Designing a minibinder against a bacterial UspA-family universal stress protein

Target, a nucleotide-binding universal stress protein: MTDLYSTSQPRFPVPSRQVTASPGIGSASRTVVLALRPDSSDEVLEQAIAAARRENAAVQAVVFGTDTTTAPSTSPLAECTKLGTALAEAGLEYAVHRAGPDPAEQILGLAEEHDAAMIVMSTKRRSPVVKLLLGSSAQQVIFEAECPVLLVK

Starting binder: SFYIVFPNKYSFLYFLRQELIELIEKLKETDDEELREIIKKDIKEIKEMLKKYGDEPFLSKFQ

Here is the predicted structure of the unmutated complex.
């Protein structure tokens, strides 16, 4: 079989963007990946914590920048630290990464690296008559993931 | 709060197909021009997603 007929190339790990991690993260045997925007509702984090507890899993999280017009000074490092504190308070092992240049590849790469049980992510609300539309990164994650994707509105 | 679990890409494709069918029916029943334009826009975006992910046989029913 030539490489032309392969369904996908293995993903290379993106360069480390880890900001904070719990002491026990290296011993975790199960993983939930969380993709979080700082302006997301608390529901996204609550669903990720619930999923990690159901799976008896640690959380590998990526925090993306925000395009909000009202909070332009939010530091990505500060948001990662805030998330790490919240995950620690929930009693979970974790690692939190700031976003790189290719969000979908980063999320999928973490999921592949850790053989994730689930990816948890949010969507933007857009339509009063249909579920919210997905940006191209979210579409790529849902279509290419090898595990369930929980999408929180 | 609303959430949806997609166990795999085929569940995502199924969800998009059902959304498209429902929107097309809703458009037939909607008289308000502003709402009709929102529905038409949403139909177009779902068709583009289905085309992007290779579901052309289903789409041919709605060309």
């Amino acid at each position: 079989m030539t490489d032309l007929y392969s369904t996908s190339q293995p993903r290379f790990p993106v360069p480390s963007r880890q900001v904070t991690a719990s002491p026990g993260i290296g011993s975790a045997s199960r993983t939930v990946v969380l993709a979080l925007r700082p302006d997301s509702s608390d529901e996204v984090l609550e669903q990720a914590i619930a999923a990690a507890r159901r799976e008896n899993a640690a959380v590998q999280a990526v925090v993306f920048g925000t395009d909000t017009t009202t909070a332009p000074s939010t530091s990505p490092l500060a948001e990662c630290t805030k998330l790490g504190t919240a995950l620690a308070e929930a009693g979970l092992e974790y690692a939190v990464h700031r976003a790189g240049p290719d969000p979908a590849e980063q999320i999928l790469g973490l999921a592949e690296e850790h053989d994730a049980a689930m990816i948890v992510m949010s969507t933007k609300r857009r339509s009063p008559v249909v579920k919210l539309l997905l940006g191209s990164s979210a579409q790529q994650v849902i279509f290419e993931a090898e595990c369930p994707v929980l999408l929180v509105k | 709060s609303f959430y949806i679990v997609f166990p795999n890409k085929y569940s995502f494709l199924y969800f998009l197909r059902q959304e498209l069918i429902e929107l097309i029916e809703k458009l037939k029943e909607t008289d308000d021009e502003e709402l009709r334009e929102i529905i038409k826009k949403d139909i177009k975006e779902i068709k583009e997603m289905l085309k992007k992910y290779g579901d052309e046989p289903f789409l041919s029913k709605f060309q």

All structures and binding effects described here are computed, not measured.

1. The first design has arginine in place of Phe6 and serine in place of Lys9. Binder Phe6 lies against target Leu151 and makes a backbone hydrogen bond with Val149, while Lys9 rests on target Phe143. Predicted affinity goes down, so the starting binder remains the parent. Arg6 only grazes target Pro148, Ser9 has no steady contact, and the binder shifts. A charged group probably suits this greasy site poorly, though either mutation could be responsible.

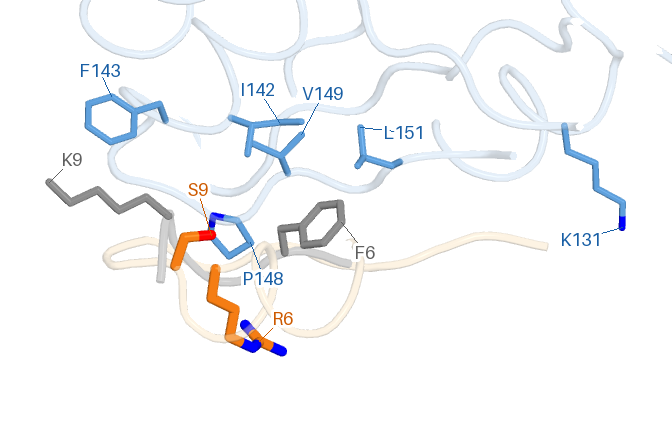
Arg6 and Ser9 near target Phe143, Pro148, Val149 and Leu151, with old side chains gray, new ones orange and target residues blue. Each close-up shows one of several predicted models, with close polar atoms joined by dashes; the text follows the consensus of the predictions, so the two can differ.

2. Isoleucine goes in place of Val5, which touches target Leu150, and arginine in place of Lys9, on target Phe143. With these in place, the binder is predicted to roughly match the parent, which is kept. Both contacts survive, and Arg9 adds a hydrogen bond to the Phe143 backbone. These conservative swaps seem to do the same jobs as before.

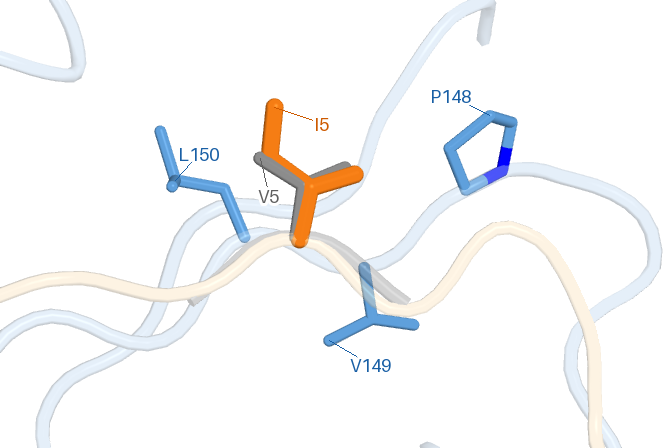
Isoleucine in place of Val5, beside target Val149 and Leu150.

3. This design has arginine in place of Lys41 and histidine in place of Tyr53. Lys41 sits near the like charge of target Arg126; Tyr53 leans on target Gln139 and Phe143 and hydrogen-bonds to the former. Modelled binding goes up, and this becomes the parent. Arg41 has no steady contact, while His53 keeps only Phe143. Eased repulsion could help, although arginine is also positive, as could the smaller ring.

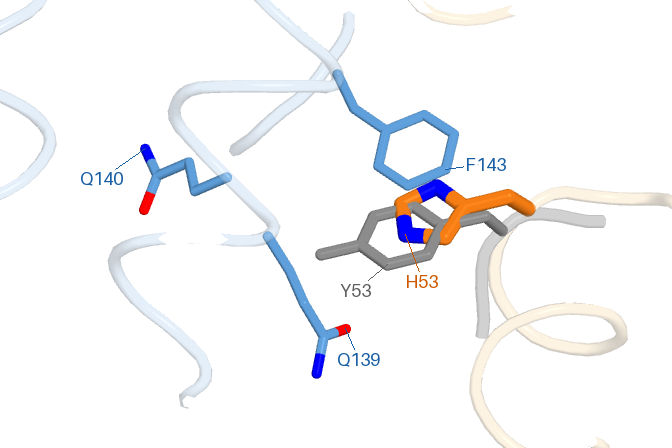
Histidine in place of Tyr53, near target Gln139 and Phe143.

4. Next come alanine in place of Phe6 and threonine in place of Phe12. In this parent, Phe6 nestles among target Leu132, Ile142 and Leu151, and Phe12 among target Leu134, Ile142 and Phe143. Predicted affinity falls sharply, and both are dropped. Ala6 loses its contacts and the binder shifts. Thr12 hydrogen-bonds to the target's Ile142 backbone but misses Leu134. Removing both rings probably leaves this hydrophobic surface underfilled.

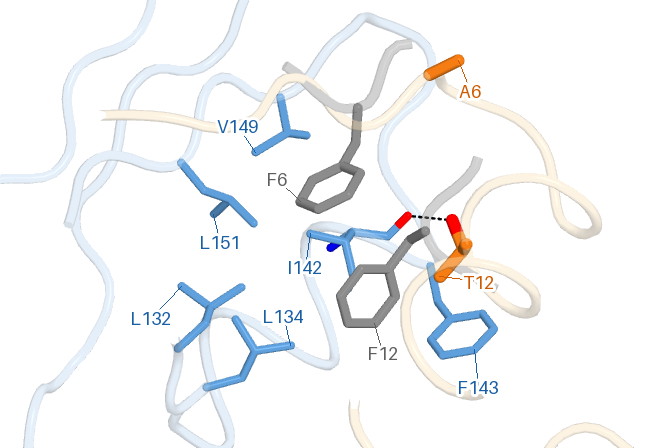
Ala6 and Thr12 with target Leu132, Leu134, Ile142, Phe143 and Leu151.

5. Alanine goes in place of Glu22, which grazes target Lys131, and lysine in place of Met49, which lies on target Gln139. The binder is predicted to do far worse than the parent, which stays. Lys49 still reaches Gln139, but Ala22 has no steady contact, and binder Glu19 loses its hydrogen bond to the Lys131 backbone. Putting a charge at a partly hydrophobic site is one plausible cost.

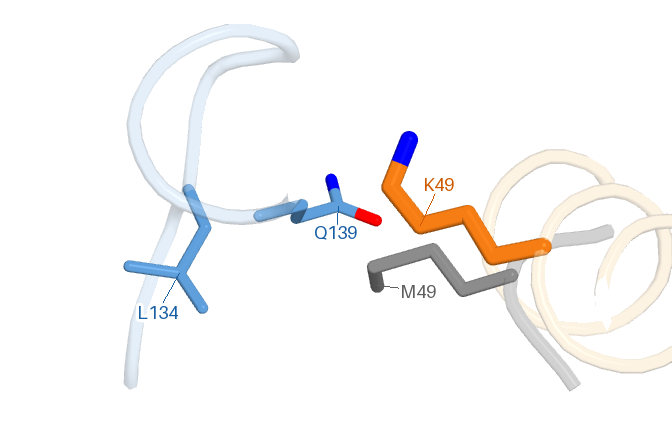
Lysine in place of Met49, near target Leu134 and Gln139.

6. Here we have glutamate in place of Ile4, whose backbone pairs with target Leu151, and leucine in place of Phe12, on target Leu134, Ile142 and Phe143. Computed binding goes down, and neither is kept. Glu4 retains the pairing and touches target Leu132, while Leu12 no longer reaches Leu134. Leucine may be too small here, or the acid may be unwelcome.

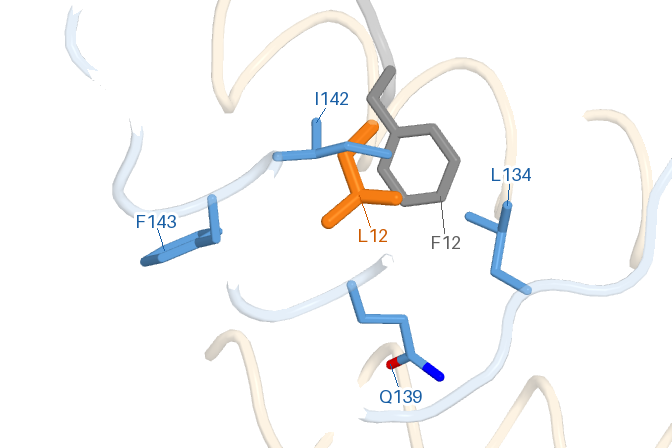
Leucine in place of Phe12, with target Leu134, Ile142 and Phe143.

7. Leucine goes in place of both Ser1, which hydrogen-bonds to target Glu43, and Ile38, which touches target Pro128. Predicted affinity drops, so the parent stands. Leu1 merely brushes target Lys153, and Leu38 has no steady contact. The lost hydroxyl and the altered branching could each contribute.

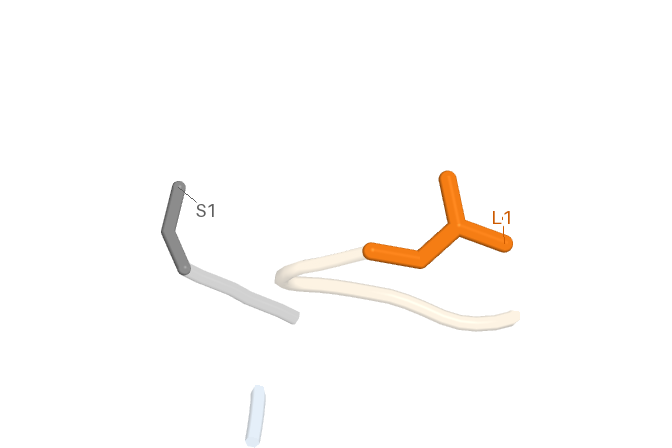
Leucine in place of Ser1, with the old binder laid onto the new pose and no target residue close enough to draw.

8. This design has asparagine in place of Phe6, in its pocket of target Leu132, Ile142 and Leu151, and leucine in place of Pro7, which skims target Cys147 and Pro148. It is predicted to fall far short of the parent and is set aside. No reliable binding arrangement emerges, so the new contacts are unknown. A small amide is presumably a poor substitute for the ring, and proline may help shape the binder's loop.

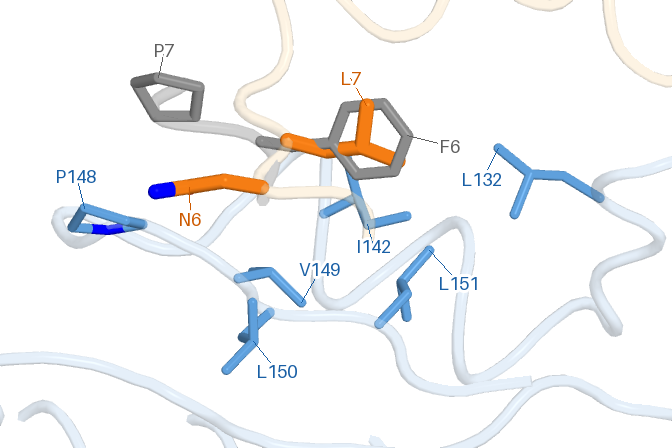
Asn6 and Leu7 with target Leu132, Ile142, Pro148 and Leu151.

9. Alanine goes in place of Ile4 and leucine in place of Phe6, residues whose backbones pair with target Leu151 and Val149, respectively. Modelled binding drops steeply, and the parent is unchanged. Again the binder cannot be placed with confidence. Trimming both side chains may weaken the strand's anchorage, even though both remain hydrophobic.

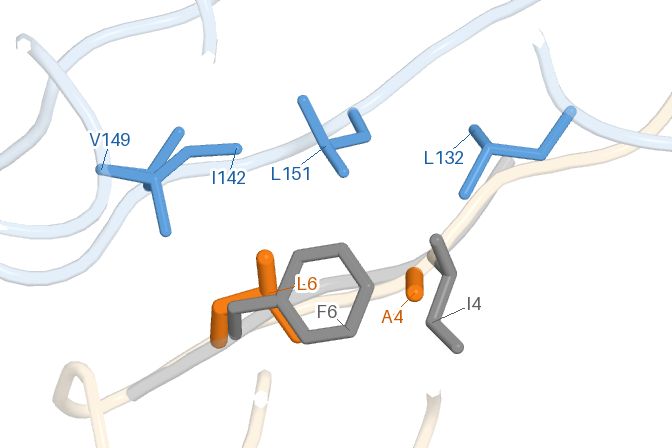
Ala4 and Leu6 with target Leu132, Ile142, Val149 and Leu151.

10. Now it is arginine in place of Lys9, on target Phe143, and tyrosine in place of Phe12, on target Leu134, Ile142 and Phe143. Predicted affinity stays about the same, and the parent is retained. Those contacts persist, and Tyr12 hydrogen-bonds to the target's Leu132 backbone, but binder Leu23 and Ile39 leave target Val129. Keeping an aromatic ring seems sufficient here, with gains and losses perhaps cancelling.

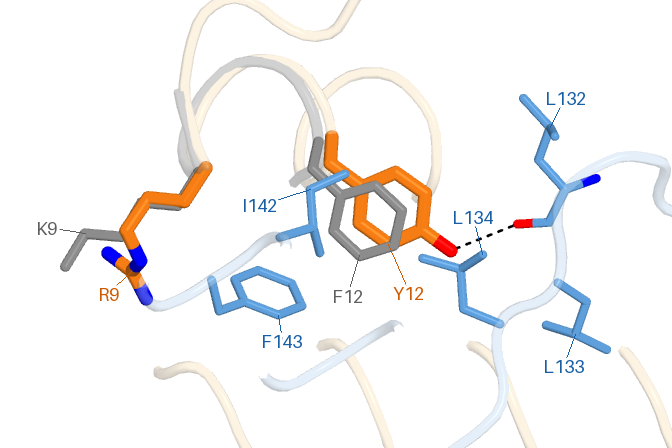
Arg9 and Tyr12 with target Leu132, Leu134, Ile142 and Phe143.

11. Threonine goes in place of Ser1, the partner of target Glu43, and proline in place of Glu45, which forms a salt bridge with target Arg125 and touches Leu133. The binder is predicted to perform about as well as the parent, which stays. Neither new residue holds a steady contact, suggesting that the old interactions contribute little. The contacts don't explain why proline, usually disruptive in a helix, is tolerated.

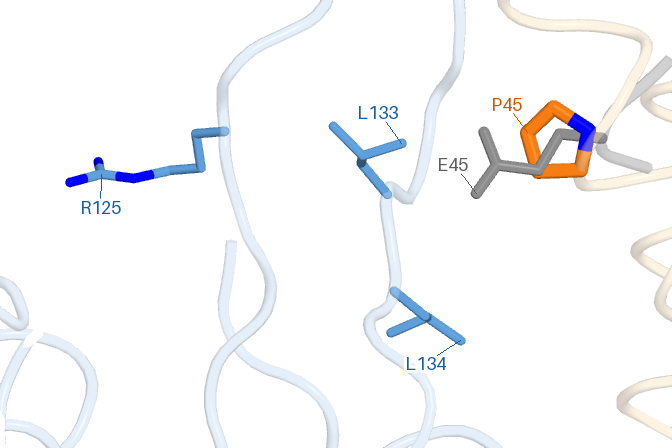
Proline in place of Glu45, near target Arg125 and Leu133.

12. This design has tyrosine in place of Phe6, among target Leu132, Ile142 and Leu151, and asparagine in place of Arg41, which has no steady contact. Computed binding falls a long way, and both are discarded. Tyr6 rests on target Pro148, having lost the pocket and the backbone bond to Val149. Since Asn41 also makes no steady contact, the likelier culprit is a hydroxyl that the pocket cannot accommodate.

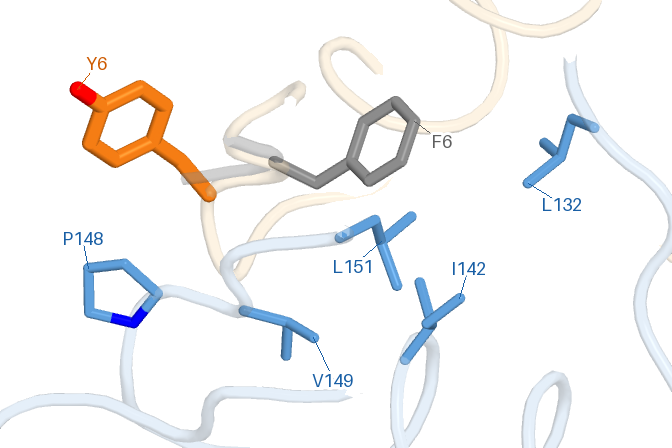
Tyrosine in place of Phe6, with target Leu132, Ile142, Pro148 and Leu151.

13. Histidine goes in place of Tyr3, which lies on target Gln47, Leu150 and Val152, and aspartate in place of Glu56, which has no steady contact. Predicted affinity rises, making this the new parent. His3 keeps those neighbors and adds a hydrogen bond to target Glu43, while Asp56 stays out of contact. A ring that both packs and bonds is the likelier explanation, though its effect isn't isolated.

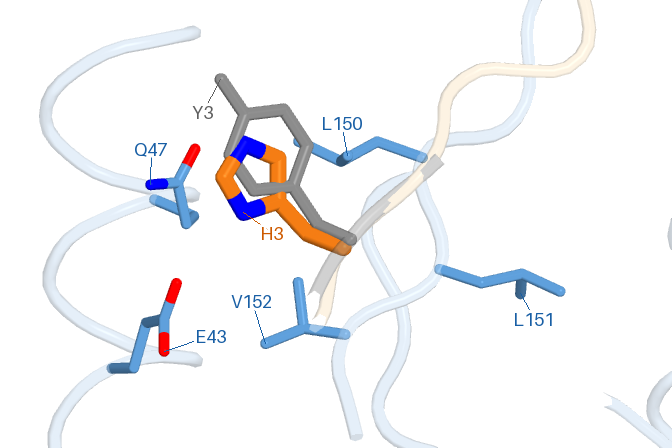
Histidine in place of Tyr3, with target Glu43, Gln47, Leu150 and Val152.

14. Next are leucine in place of Lys9 and tyrosine in place of Phe12, both neighbors of target Phe143. The binder is predicted to badly underperform the parent, so neither carries forward. Leu9 still touches Phe143, but Tyr12 and binder Leu13 lose it. Tyr12 was tolerated alongside Arg9 in design 10, on an earlier parent, so position 9 may need a long, positive side chain against that aromatic ring.

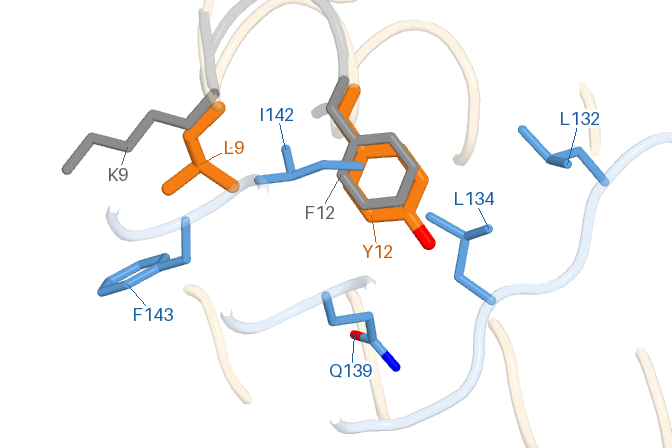
Leu9 and Tyr12 with target Leu134, Ile142 and Phe143.

15. Tyrosine goes in place of Phe6 and valine in place of Phe12, whose rings both touch target Ile142. Modelled binding falls heavily, and the parent remains. No dependable placement is found. This probably combines the awkward hydroxyl of design 12 with too little bulk at position 12.

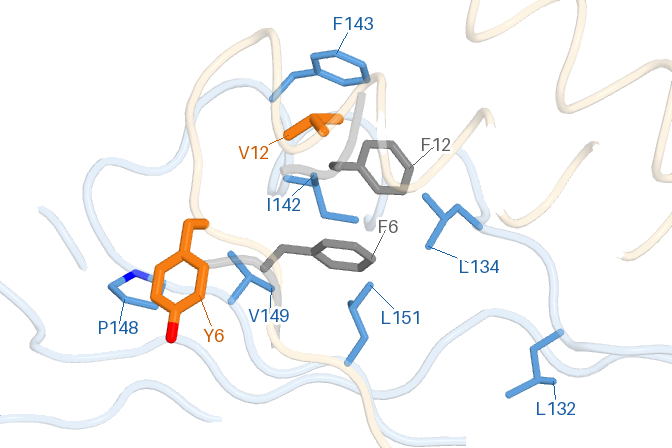
Tyr6 and Val12 with target Leu132, Leu134, Ile142, Phe143 and Leu151.

16. This design has phenylalanine in place of Leu13 and tyrosine in place of His53, both of which contact target Phe143. Predicted affinity is much lower, and both are dropped. The new rings still touch Phe143, while binder Glu19 loses a hydrogen bond to the target's Leu132 backbone. Crowding is possible and would fit design 3, but the contacts say little about so large a drop.

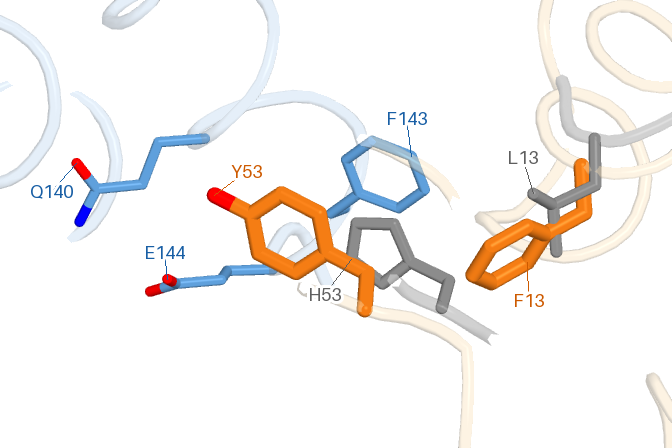
Phe13 and Tyr53 near target Gln140, Phe143 and Glu144.

17. Leucine goes in place of Phe6, among target Leu132, Ile142 and Leu151, and valine in place of Pro7, which skims target Cys147 and Pro148. The binder is predicted to trail the parent by a wide margin and is not kept. Leu6 retains Ile142, Leu151 and the backbone pairing but misses Leu132, and binder His3 loses its bond to target Glu43. Leucine probably underfills the pocket, although Val7, with contacts unchanged, could loosen the loop.

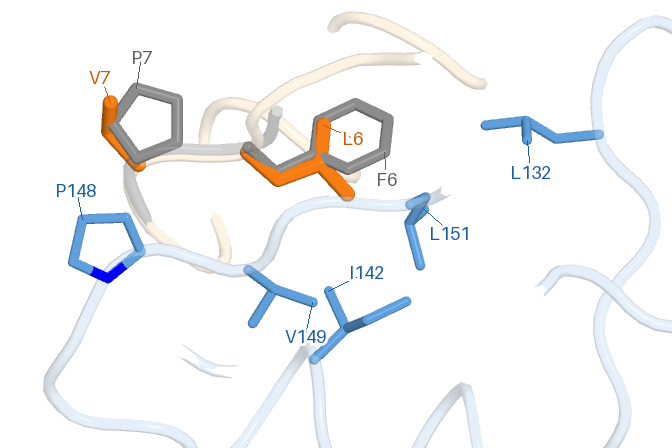
Leu6 and Val7 with target Leu132, Ile142, Pro148 and Leu151.

18. Here lysine goes in place of Ile4, backbone-paired with target Leu151, and aspartate in place of Phe15, which lies on target Leu132. Computed binding goes up, and this becomes the parent. Lys4 keeps the pairing and Asp15 only brushes Leu132, which binder Phe12 now reaches. Binder Val5 also picks up target Met118, and binder Asp42 gains target Leu133. Removing the ring may let the binder settle differently, but neither mutation can be credited alone.

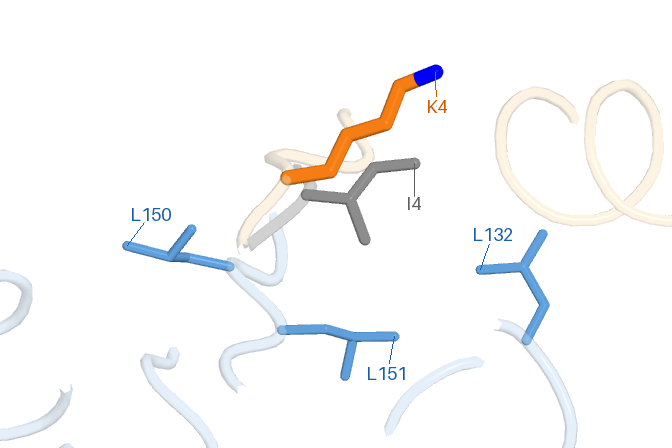
Lysine in place of Ile4, with target Leu132, Leu150 and Leu151.

19. Isoleucine goes in place of Lys4, paired with target Leu151, and methionine in place of Lys26, on target Val129. Predicted affinity goes down, so the parent is kept. Both contacts remain, but binder Val5 loses target Met118 and binder Phe6 loses target Ile142. The Met118 contact comes and goes with Lys4, hinting that lysine helps seat the strand, though Met26 may share the cost.

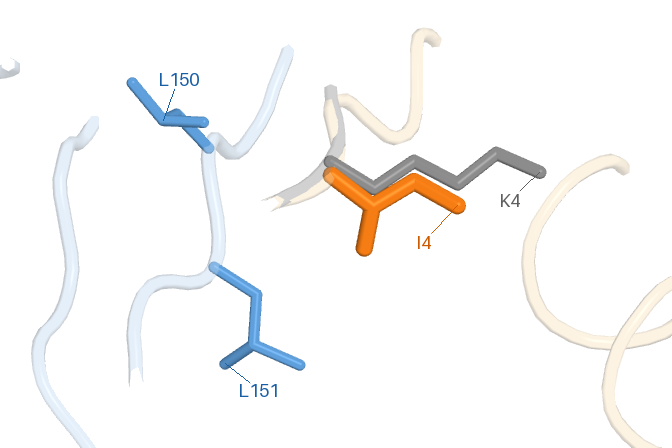
Isoleucine in place of Lys4, beside target Leu150 and Leu151.

The best binder overall is design 18, which carries His3, Lys4, Asp15, Arg41, His53 and Asp56. It has a confidently modelled interface and is predicted to bind far better than the starting binder.

Final sequence: SFHKVFPNKYSFLYDLRQELIELIEKLKETDDEELREIIKRDIKEIKEMLKKHGDDPFLSKFQ

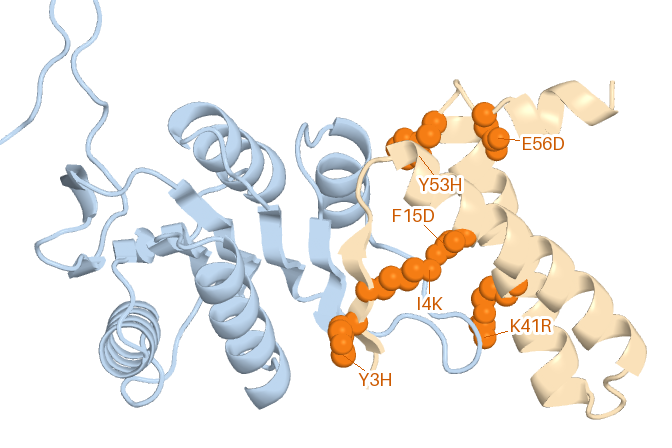
The final complex, with the target pale blue, the binder pale orange and side chains that differ from the start as orange spheres.

The predictions favor a binder strand whose residues 2, 4 and 6 pair through their backbones with target Lys153, Leu151 and Val149. Phenylalanine at binder position 6 is the clearest preference, filling the pocket of target Leu132, Ile142 and Leu151. Every design replacing it does worse, although each also carries another mutation. Position 12 appears to need an aromatic ring across target Leu134, Ile142 and Phe143.

Around that core, the predictions favor histidine at binder position 3, by target Glu43, and lysine at 4. Target Phe143 seems best served by lysine or arginine at 9, leucine at 13 and histidine at 53. The binder's helices also cover the target loop from Ser127 to Leu133, using hydrogen bonds from Glu19 and Asp42 and packing from Leu23, Lys26, Ile38, Ile46 and Met49. A ring at 15 and a salt bridge at 45 look dispensable.

The predictions argue against smaller, charged or hydroxyl-bearing side chains at binder position 6, nonaromatic ones at 12, and leucine at 9. More tentatively, they disfavor added bulk at 13 and 53, lysine at 49, and the loss of Pro7.